Student: Which surface of the target does this minibinder cover?

Tutor: A largely helical face of restriction endonuclease subunit S from the Terrabacteria group, possibly just one domain of it, along with nearby loops and strands. All structures and outcomes here are computed predictions, untested by experiment.

Student: Here is the target: MKISNWEHRKLATIATFAKGRGYSKNDLTDRGTPLILYGRLYTNYSSAIETVDTYAKPLIGSVYSKGGEVIVPASGETAEDIARASAVISKGFLLGGDLNIINPNSEIDPVFLALQLSNGYLKKELASKAQGKSVVHIHNSDLENLQIIYPSLVEQMKVSTCIRMFDHLITLHQRK

And the starting binder: MIKEFIKILEEKKIKDLDEFIEAAQKFMKKEFKKKDGEDSEEYFKKKKDFMISAANFYIEIMIKKQ

The two are predicted to dock like this:
């Protein structure tokens, strides 16, 4: 029997942090560069984002996805609603303002991290850090201080692959 | 339904993620049947929600262990 390989780390020690920039609903176009606005995490949530149907003409100084980061909304209506995260799978997407960006190191699968931030223990810890009365906020400093507990990368990927398969099936059957 | 799956985890003394994934997949195959006329999107969302809940519960158990 193999010894347990679950790690306990402060997120800041295994990830770097950034913020999205610019863009609003008024910038949306019918075609152009794919764009993620923070509202998507509330209105069309998924743990992994591979494609989007929102676009903009890119502006100078934009922040682009590199593939493999995790985004968390910086603002929301309630602490429990704001505690949600998505892994951005694809490279070259515009990342709008009011998005906190987590770039995990090679020990962490981005989809696994998104699931932990959106669910269970880590969701509760993240929600407890949300600040504000009318509009709650999460800053990168709140994310940096989270304690993440994780198994090996292989084990993380087994969970995330299973969840992503359902995301793909849901998308394929969306007909409106 | 998650309560029934939790009992299975305890009875089988599931101790790693491989065993957990196998147990969850077998449980869904046995217990989640698409009803006639049920929207496919809703059916897969229910399975996804179950898997997320089960994974979170398993992770919380592993965190509580030494």
């Amino acid at each position: 029997m193999k010894i347990s390989n679950w790690e306990h780390r402060k997120l800041a020690t295994i990830a770097t942090f950034a913020k999205g920039r610019g863009y609003s609903k008024n910038d949306l176009t019918d075609r152009g560069t794919p764009l993620i606005l923070y509202g998507r995490l509330y209105t069309n949530y998924s743990s992994a984002i591979e494609t989007v149907d929102t676009y903009a003409k890119p502006l100078i100084g934009s922040v682009y996805s590199k593939g493999g980061e995790v985004i968390v909304p910086a603002s929301g209506e309630t602490a429990e609603d704001i505690a949600r995260a998505s892994a951005v799978i694809s490279k070259g997407f515009l990342l709008g303002g009011d998005l906190n960006i987590i770039n995990p190191n090679s020990e962490i699968d981005p989809v696994f991290l998104a699931l932990q931030l959106s669910n269970g223990y880590l969701k509760k810890e993240l929600a407890s850090k949300a600040q504000g009365k009318s509009v709650v906020h999460i800053h990168n400093s709140d994310l940096e201080n989270l304690q993440i507990i994780y198994p090996s990368l292989v084990e993380q990927m087994k969970v995330s692959t299973c969840i992503r398969m359902f995301d793909h099936l849901i998308t394929l059957h969306q007909r409106k | 339904m998650i309560k029934e799956f939790i009992k299975i985890l305890e009875e089988k003394k599931i101790k790693d993620l491989d065993e957990f994934i196998e147990a969850a997949q077998k449980f869904m195959k046995k217990e989640f049947k698409k009803k006639d006329g049920e929207d496919s999107e809703e059916y897969f969302k229910k399975k996804k929600d179950f898997m997320i809940s089960a994974a979170n519960f398993y992770i919380e158990i592993m965190i509580k262990k030494q």

The first step is L17P. Binder Leu17, at the start of helix 2, rests against target Glu155 and Val159. Would I regret ordering it?

Tutor: No, predicted binding improves. Pro17 keeps Glu155 and touches Lys158 in place of Val159. Proline fits well at the beginning of a helix and may steady this one. The variant becomes the parent sequence, on which further mutations are made.

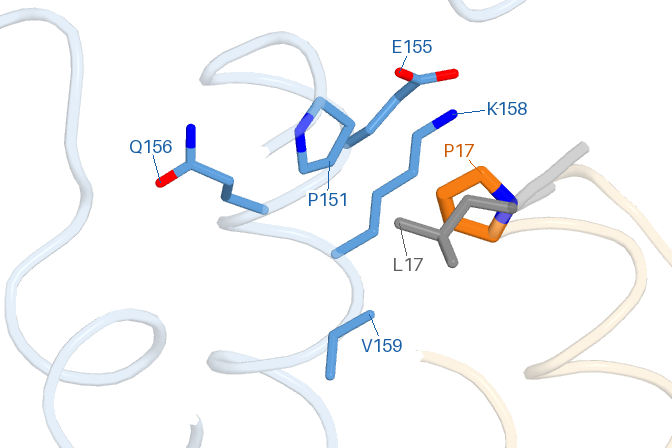
L17P near target Glu155, Lys158 and Val159, with the old side chain gray, the new one orange and target residues blue. In every panel, a dashed line is a polar contact in that particular model; the description keeps to bonds found in a majority of the models.

Student: Next come P17F, S40Q and A55K. Besides Pro17's contacts, binder Ser40 touches target His173, and Ala55 grazes Val159 and Ile163, both from helix 3. Is binding diminished?

Tutor: Yes, in the prediction, and the binder sits differently. Phe17 meets Lys158 and Val159, Gln40 has no lasting contact, and Lys55 lies against Ile163 and Phe166 while pairing with Asp167. The larger side chains may not fit the old arrangement, though none can be blamed individually. The parent sequence stays.

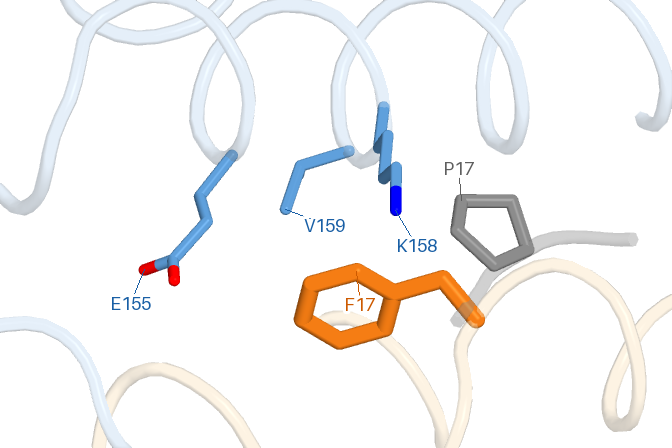
P17F by target Glu155, Lys158 and Val159, with the old binder overlaid on the new pose.

Student: Are E41A, N56A and I63R together an improvement? In the binder's helix 3, Glu41 touches target Ile170 and Gln174, Asn56 touches Asn119, and Ile63 touches Trp6, Tyr121 and Ile149.

Tutor: Yes, a predicted improvement, and all three carry forward. Ala41 meets His173 and Gln174, and Ala56 stays on Asn119. Arg63 leaves Trp6, lies against Tyr121, Leu122 and Ile149, and hydrogen-bonds to Gln116 and the Gln147 backbone. Arginine's greasy stem and polar tip plausibly suit this mixed patch, but the credit belongs to the group.

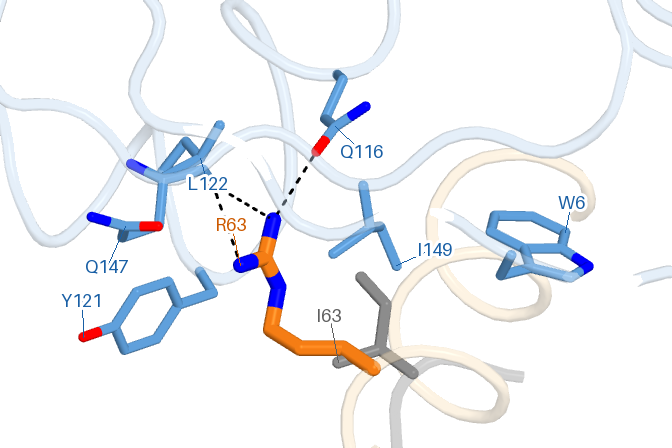
I63R among target Trp6, Gln116, Tyr121, Leu122, Gln147 and Ile149.

Student: Binder Met51, midway along helix 3, sits on target Cys162, Ile163 and Phe166. With M51F, would the binder hold on more firmly?

Tutor: Yes, it is expected to. Phe51 keeps those partners and adds Val159, while binder Ile21 gains contact with Lys158 and Val159. A broad, rigid ring probably covers this hydrophobic stretch better than flexible methionine. Phe51 joins the parent sequence.

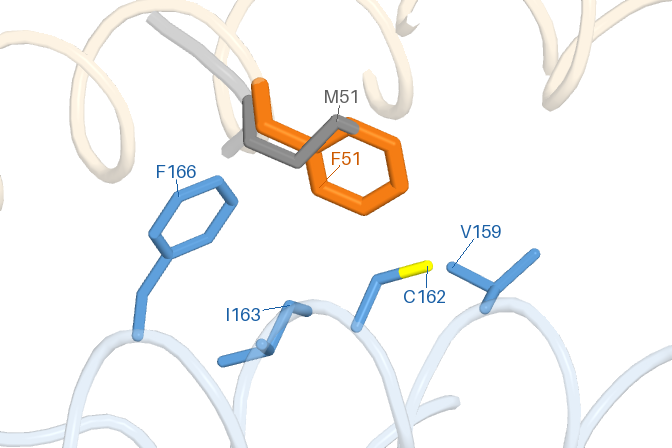
M51F against target Val159, Cys162, Ile163 and Phe166.

Student: Suppose I introduce D16S. Asp16, in the binder loop before helix 2, forms a salt bridge with target Lys2. What happens?

Tutor: Predicted binding stays put. Ser16 gives up the bridge and only brushes Ser4. Perhaps the bridge is worth little, or its loss is offset by removing a negative charge near target Glu155. The mutation is not kept.

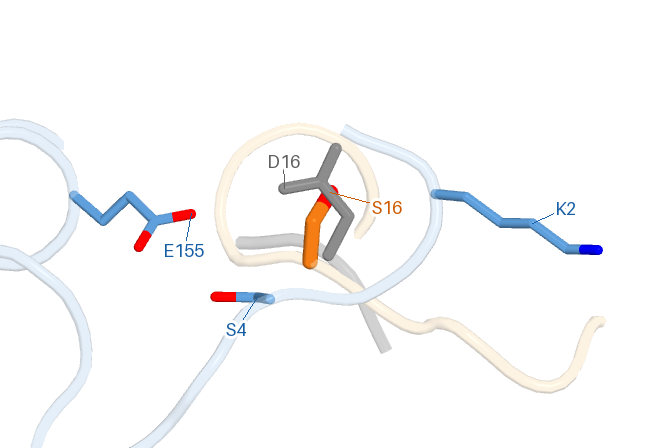
D16S near target Lys2, Ser4 and Glu155.

Student: Binder Tyr58, in helix 3, leans on target Trp6. Is Y58V a mutation I'd regret?

Tutor: Probably, since modelled binding gets worse. Val58 hardly reaches Trp6. Valine is likely too short to replace the aromatic ring, and it is also less comfortable in a helix. Tyr58 stays.

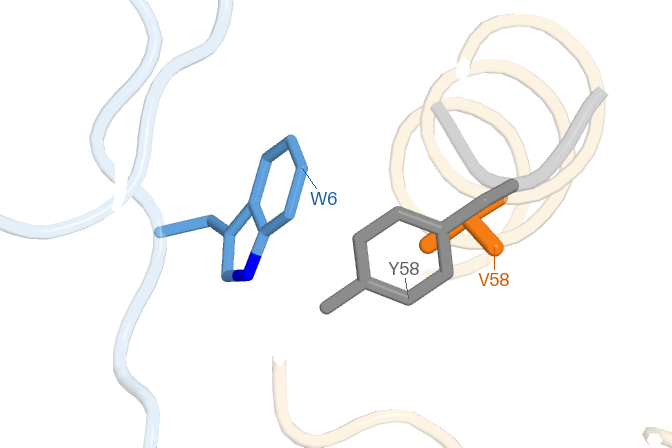
Y58V beside target Trp6.

Student: Do K47N, M62Q and Q66N diminish binding? Binder Lys47 rests on target Phe166, Met62 on Trp6, and the terminal Gln66 on His8.

Tutor: Yes, the predicted drop is large, and the set is discarded. Asn47 and Gln62 still touch the same rings, but Asn66 loses His8, and binder Pro17 comes away from target Pro151. Polar amides may cover aromatic rings less well than methionine or lysine's long carbon chain, though this step cannot separate the causes.

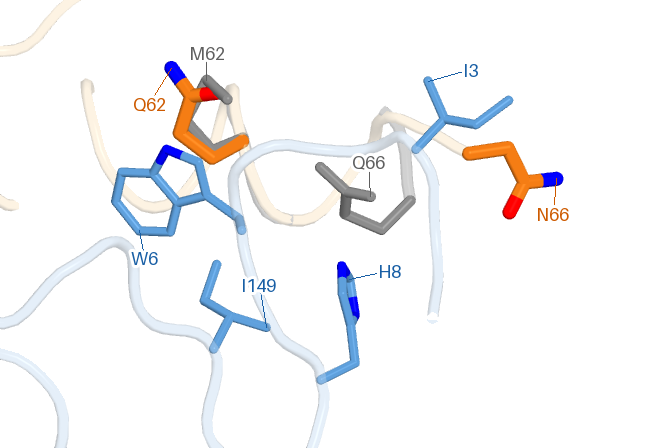
M62Q and Q66N near target Ile3, Trp6, His8 and Ile149.

Student: Would F44L, K47L and E60G improve on the parent sequence? Binder Phe44 touches target Leu169 and His173, Lys47 touches Phe166, and Glu60 lies on Gly120 and Tyr121, hydrogen-bonding to the latter's backbone.

Tutor: No, they are predicted to be roughly equal to it, and are left behind. Leu44 keeps both partners and adds Ile170, Leu47 stays on Phe166, and Gly60 makes no stable contact. Leucine seems an adequate cover at both sites and Glu60 may be dispensable, unless gains and losses cancel.

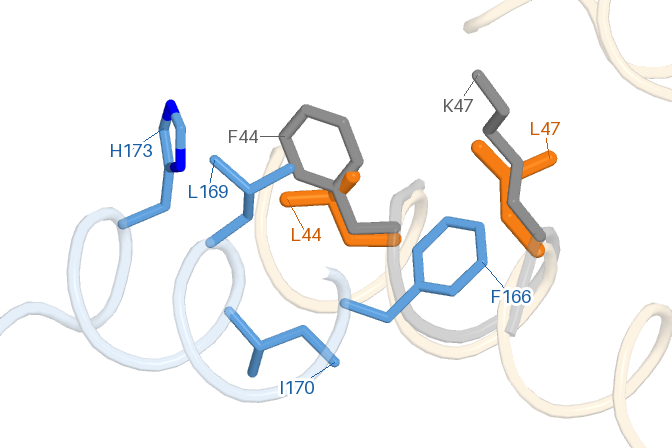
F44L and K47L along target Phe166, Leu169, Ile170 and His173.

Student: Binder Lys45, in helix 3, touches target Ile170. Would K45I give a firmer hold?

Tutor: No, the computed hold is about as firm as before. Ile45 touches the same residue and nothing new, so lysine's carbon chain probably already provides what this spot needs. Lys45 remains.

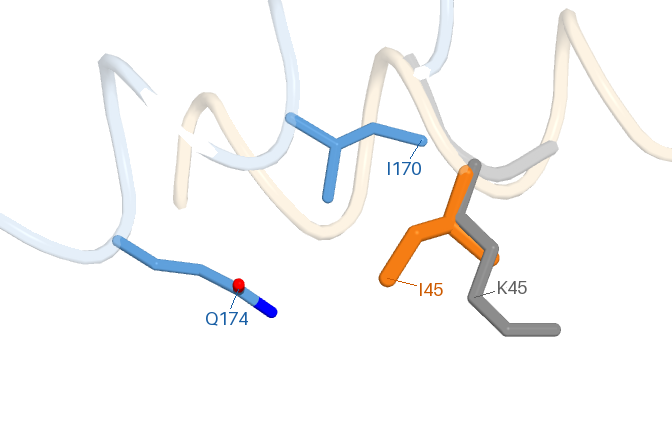
K45I near target Ile170 and Gln174.

Student: What happens if I introduce A41Y, F44S and I52L? Binder Ala41 touches target His173, Phe44 covers Leu169 and His173, and Ile52 meets Leu115 and Ile163.

Tutor: Predicted binding decreases, so the parent sequence stands. Tyr41 spreads over Ile170, His173 and Gln174, and Leu52 keeps the same partners. Ser44 touches Ile170 and hydrogen-bonds to His173, but abandons Leu169. Lost hydrophobic cover is a plausible cause, since leucine there appeared tolerable, but the other mutations may contribute.

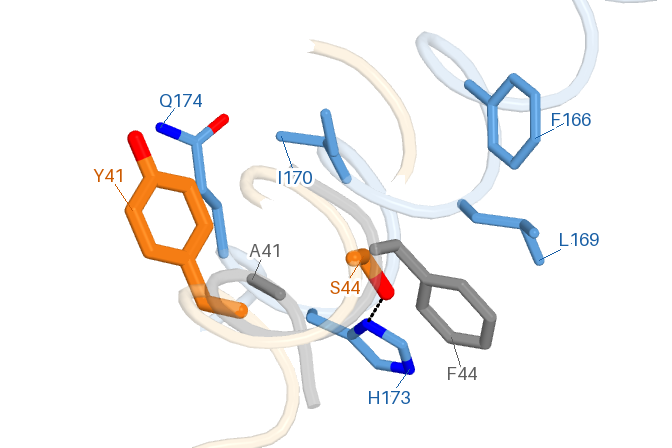
F44S and A41Y by target Phe166, Leu169, Ile170, His173 and Gln174.

Student: Would I regret A55V, E60D and M62I? Binder Ala55 skims target Leu115 and Val159, Glu60 holds Gly120 and Tyr121, and Met62 rests on Trp6.

Tutor: Not really, as expected binding is essentially unchanged. Val55 settles on Val159, Asp60 reproduces glutamate's contacts, and Ile62 adds Ile149 to Trp6, while binder Ile59 loses Leu115. These swaps preserve each side chain's character, which may explain the tie. None is adopted.

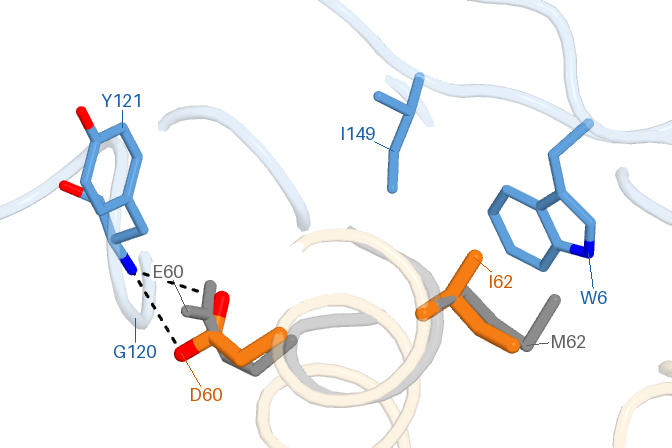
E60D and M62I near target Trp6, Gly120, Tyr121 and Ile149.

Student: Binder Asp18, in helix 2, makes a salt bridge with target Lys158. Is binding diminished with D18S?

Tutor: No, it is predicted to be about the same. Ser18 hydrogen-bonds to Glu155 and Lys158, and its backbone also bonds to Glu155. These bonds probably make up for the lost charge pair. The parent sequence keeps Asp18.

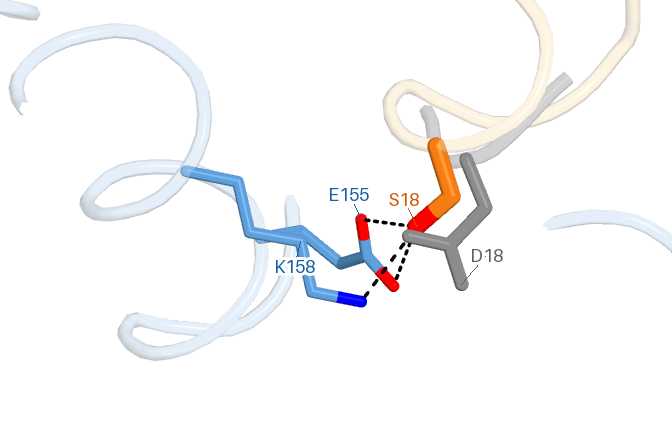
D18S beside target Glu155 and Lys158.

Student: Are D16T, Q25F and Y58F an improvement? Binder Asp16 pairs with target Lys2, Gln25 in helix 2 only just reaches Cys162, and Tyr58 leans on Trp6.

Tutor: Yes, the prediction improves, and all three enter the parent sequence. Thr16 lies along Lys2, Ile3 and Ser4, Phe25 covers Cys162, Met165 and Phe166, and Phe58 keeps a ring on Trp6. Phe25's added hydrophobic cover is an appealing explanation, but its effect is not isolated.

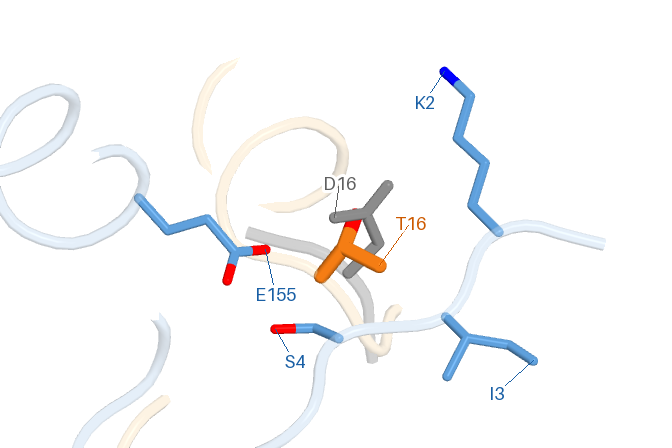
D16T by target Lys2, Ile3, Ser4 and Glu155.

Student: With S40E, A41D and K48N, would the binder grip more firmly? Binder Ser40 and Ala41 touch target His173, while Lys48 lies across Phe166 and Ile170 and forms a salt bridge with Asp167.

Tutor: No, less firmly in the prediction, so they are dropped. Glu40 and Asp41 still meet His173, and Asp41 adds Ile170. Asn48 keeps Phe166 but loses Ile170, and has only a hydrogen bond to Asp167. Losing lysine's reach and charge may hurt, as may placing an acid against hydrophobic Ile170.

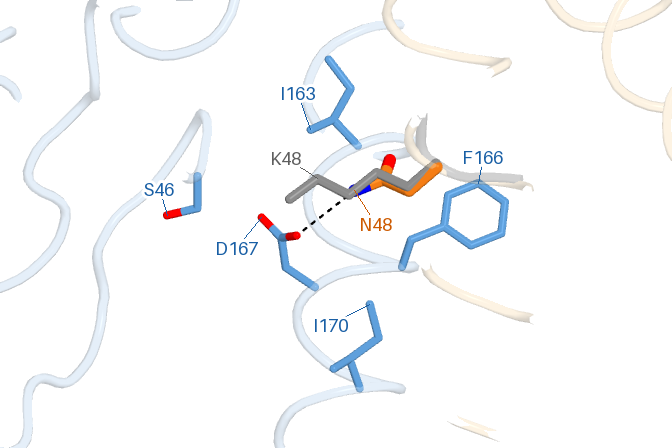
K48N near target Ile163, Phe166, Asp167 and Ile170.

Student: Binder Lys13 sits in a loop with no lasting target contact. What happens with K13G?

Tutor: Modelled binding stays put. Gly13 makes no lasting contact either, so the position probably matters little to the interface. The mutation is not kept.

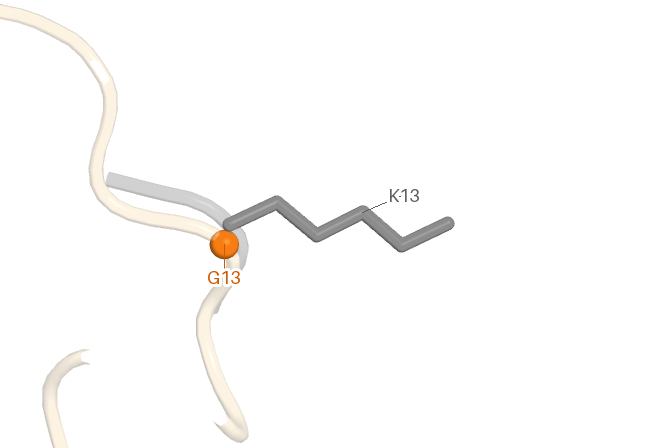
K13G, with no target residue close enough to be drawn.

Student: Which design comes out best overall?

Tutor: The one carrying D16T, L17P, Q25F, E41A, M51F, N56A, Y58F and I63R. It is predicted to bind far better than the start, with a confidently modelled interface.

Its sequence is: MIKEFIKILEEKKIKTPDEFIEAAFKFMKKEFKKKDGEDSAEYFKKKKDFFISAAAFFIEIMRKKQ

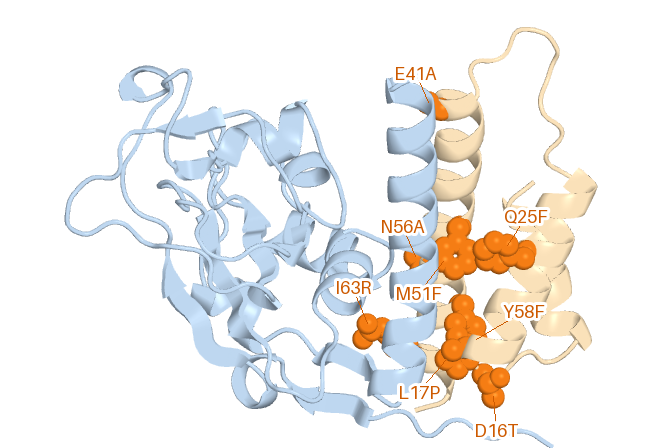
The final complex, with the target pale blue, the binder pale orange and side chains that differ from the start as orange spheres.

Student: So what does this target want from a binder?

Tutor: The predictions favor hydrophobic cover along the target helix from Val159 to Ile170, supplied by binder Ile21, Phe25, Met28, Phe44, Phe51 and Ile52. They also favor an aromatic ring at binder position 58 against target Trp6, with Ile59 and a hydrophobic residue at 62 alongside. Proline at 17 and phenylalanine at 51 each help on their own.

Long, positively charged side chains seem to suit the mixed patches: binder Lys48 by target Asp167, and Arg63 by Gln116 and Gln147. That evidence comes only from combined mutations. Binder positions 13, 16, 18, 45 and 60 look more forgiving.

The predictions argue against shrinking position 58 to valine. More tentatively, avoid short polar residues at 44, 47 and 48, an amide at 62, acids at 40 and 41, and added bulk at 17, 40 and 55 together.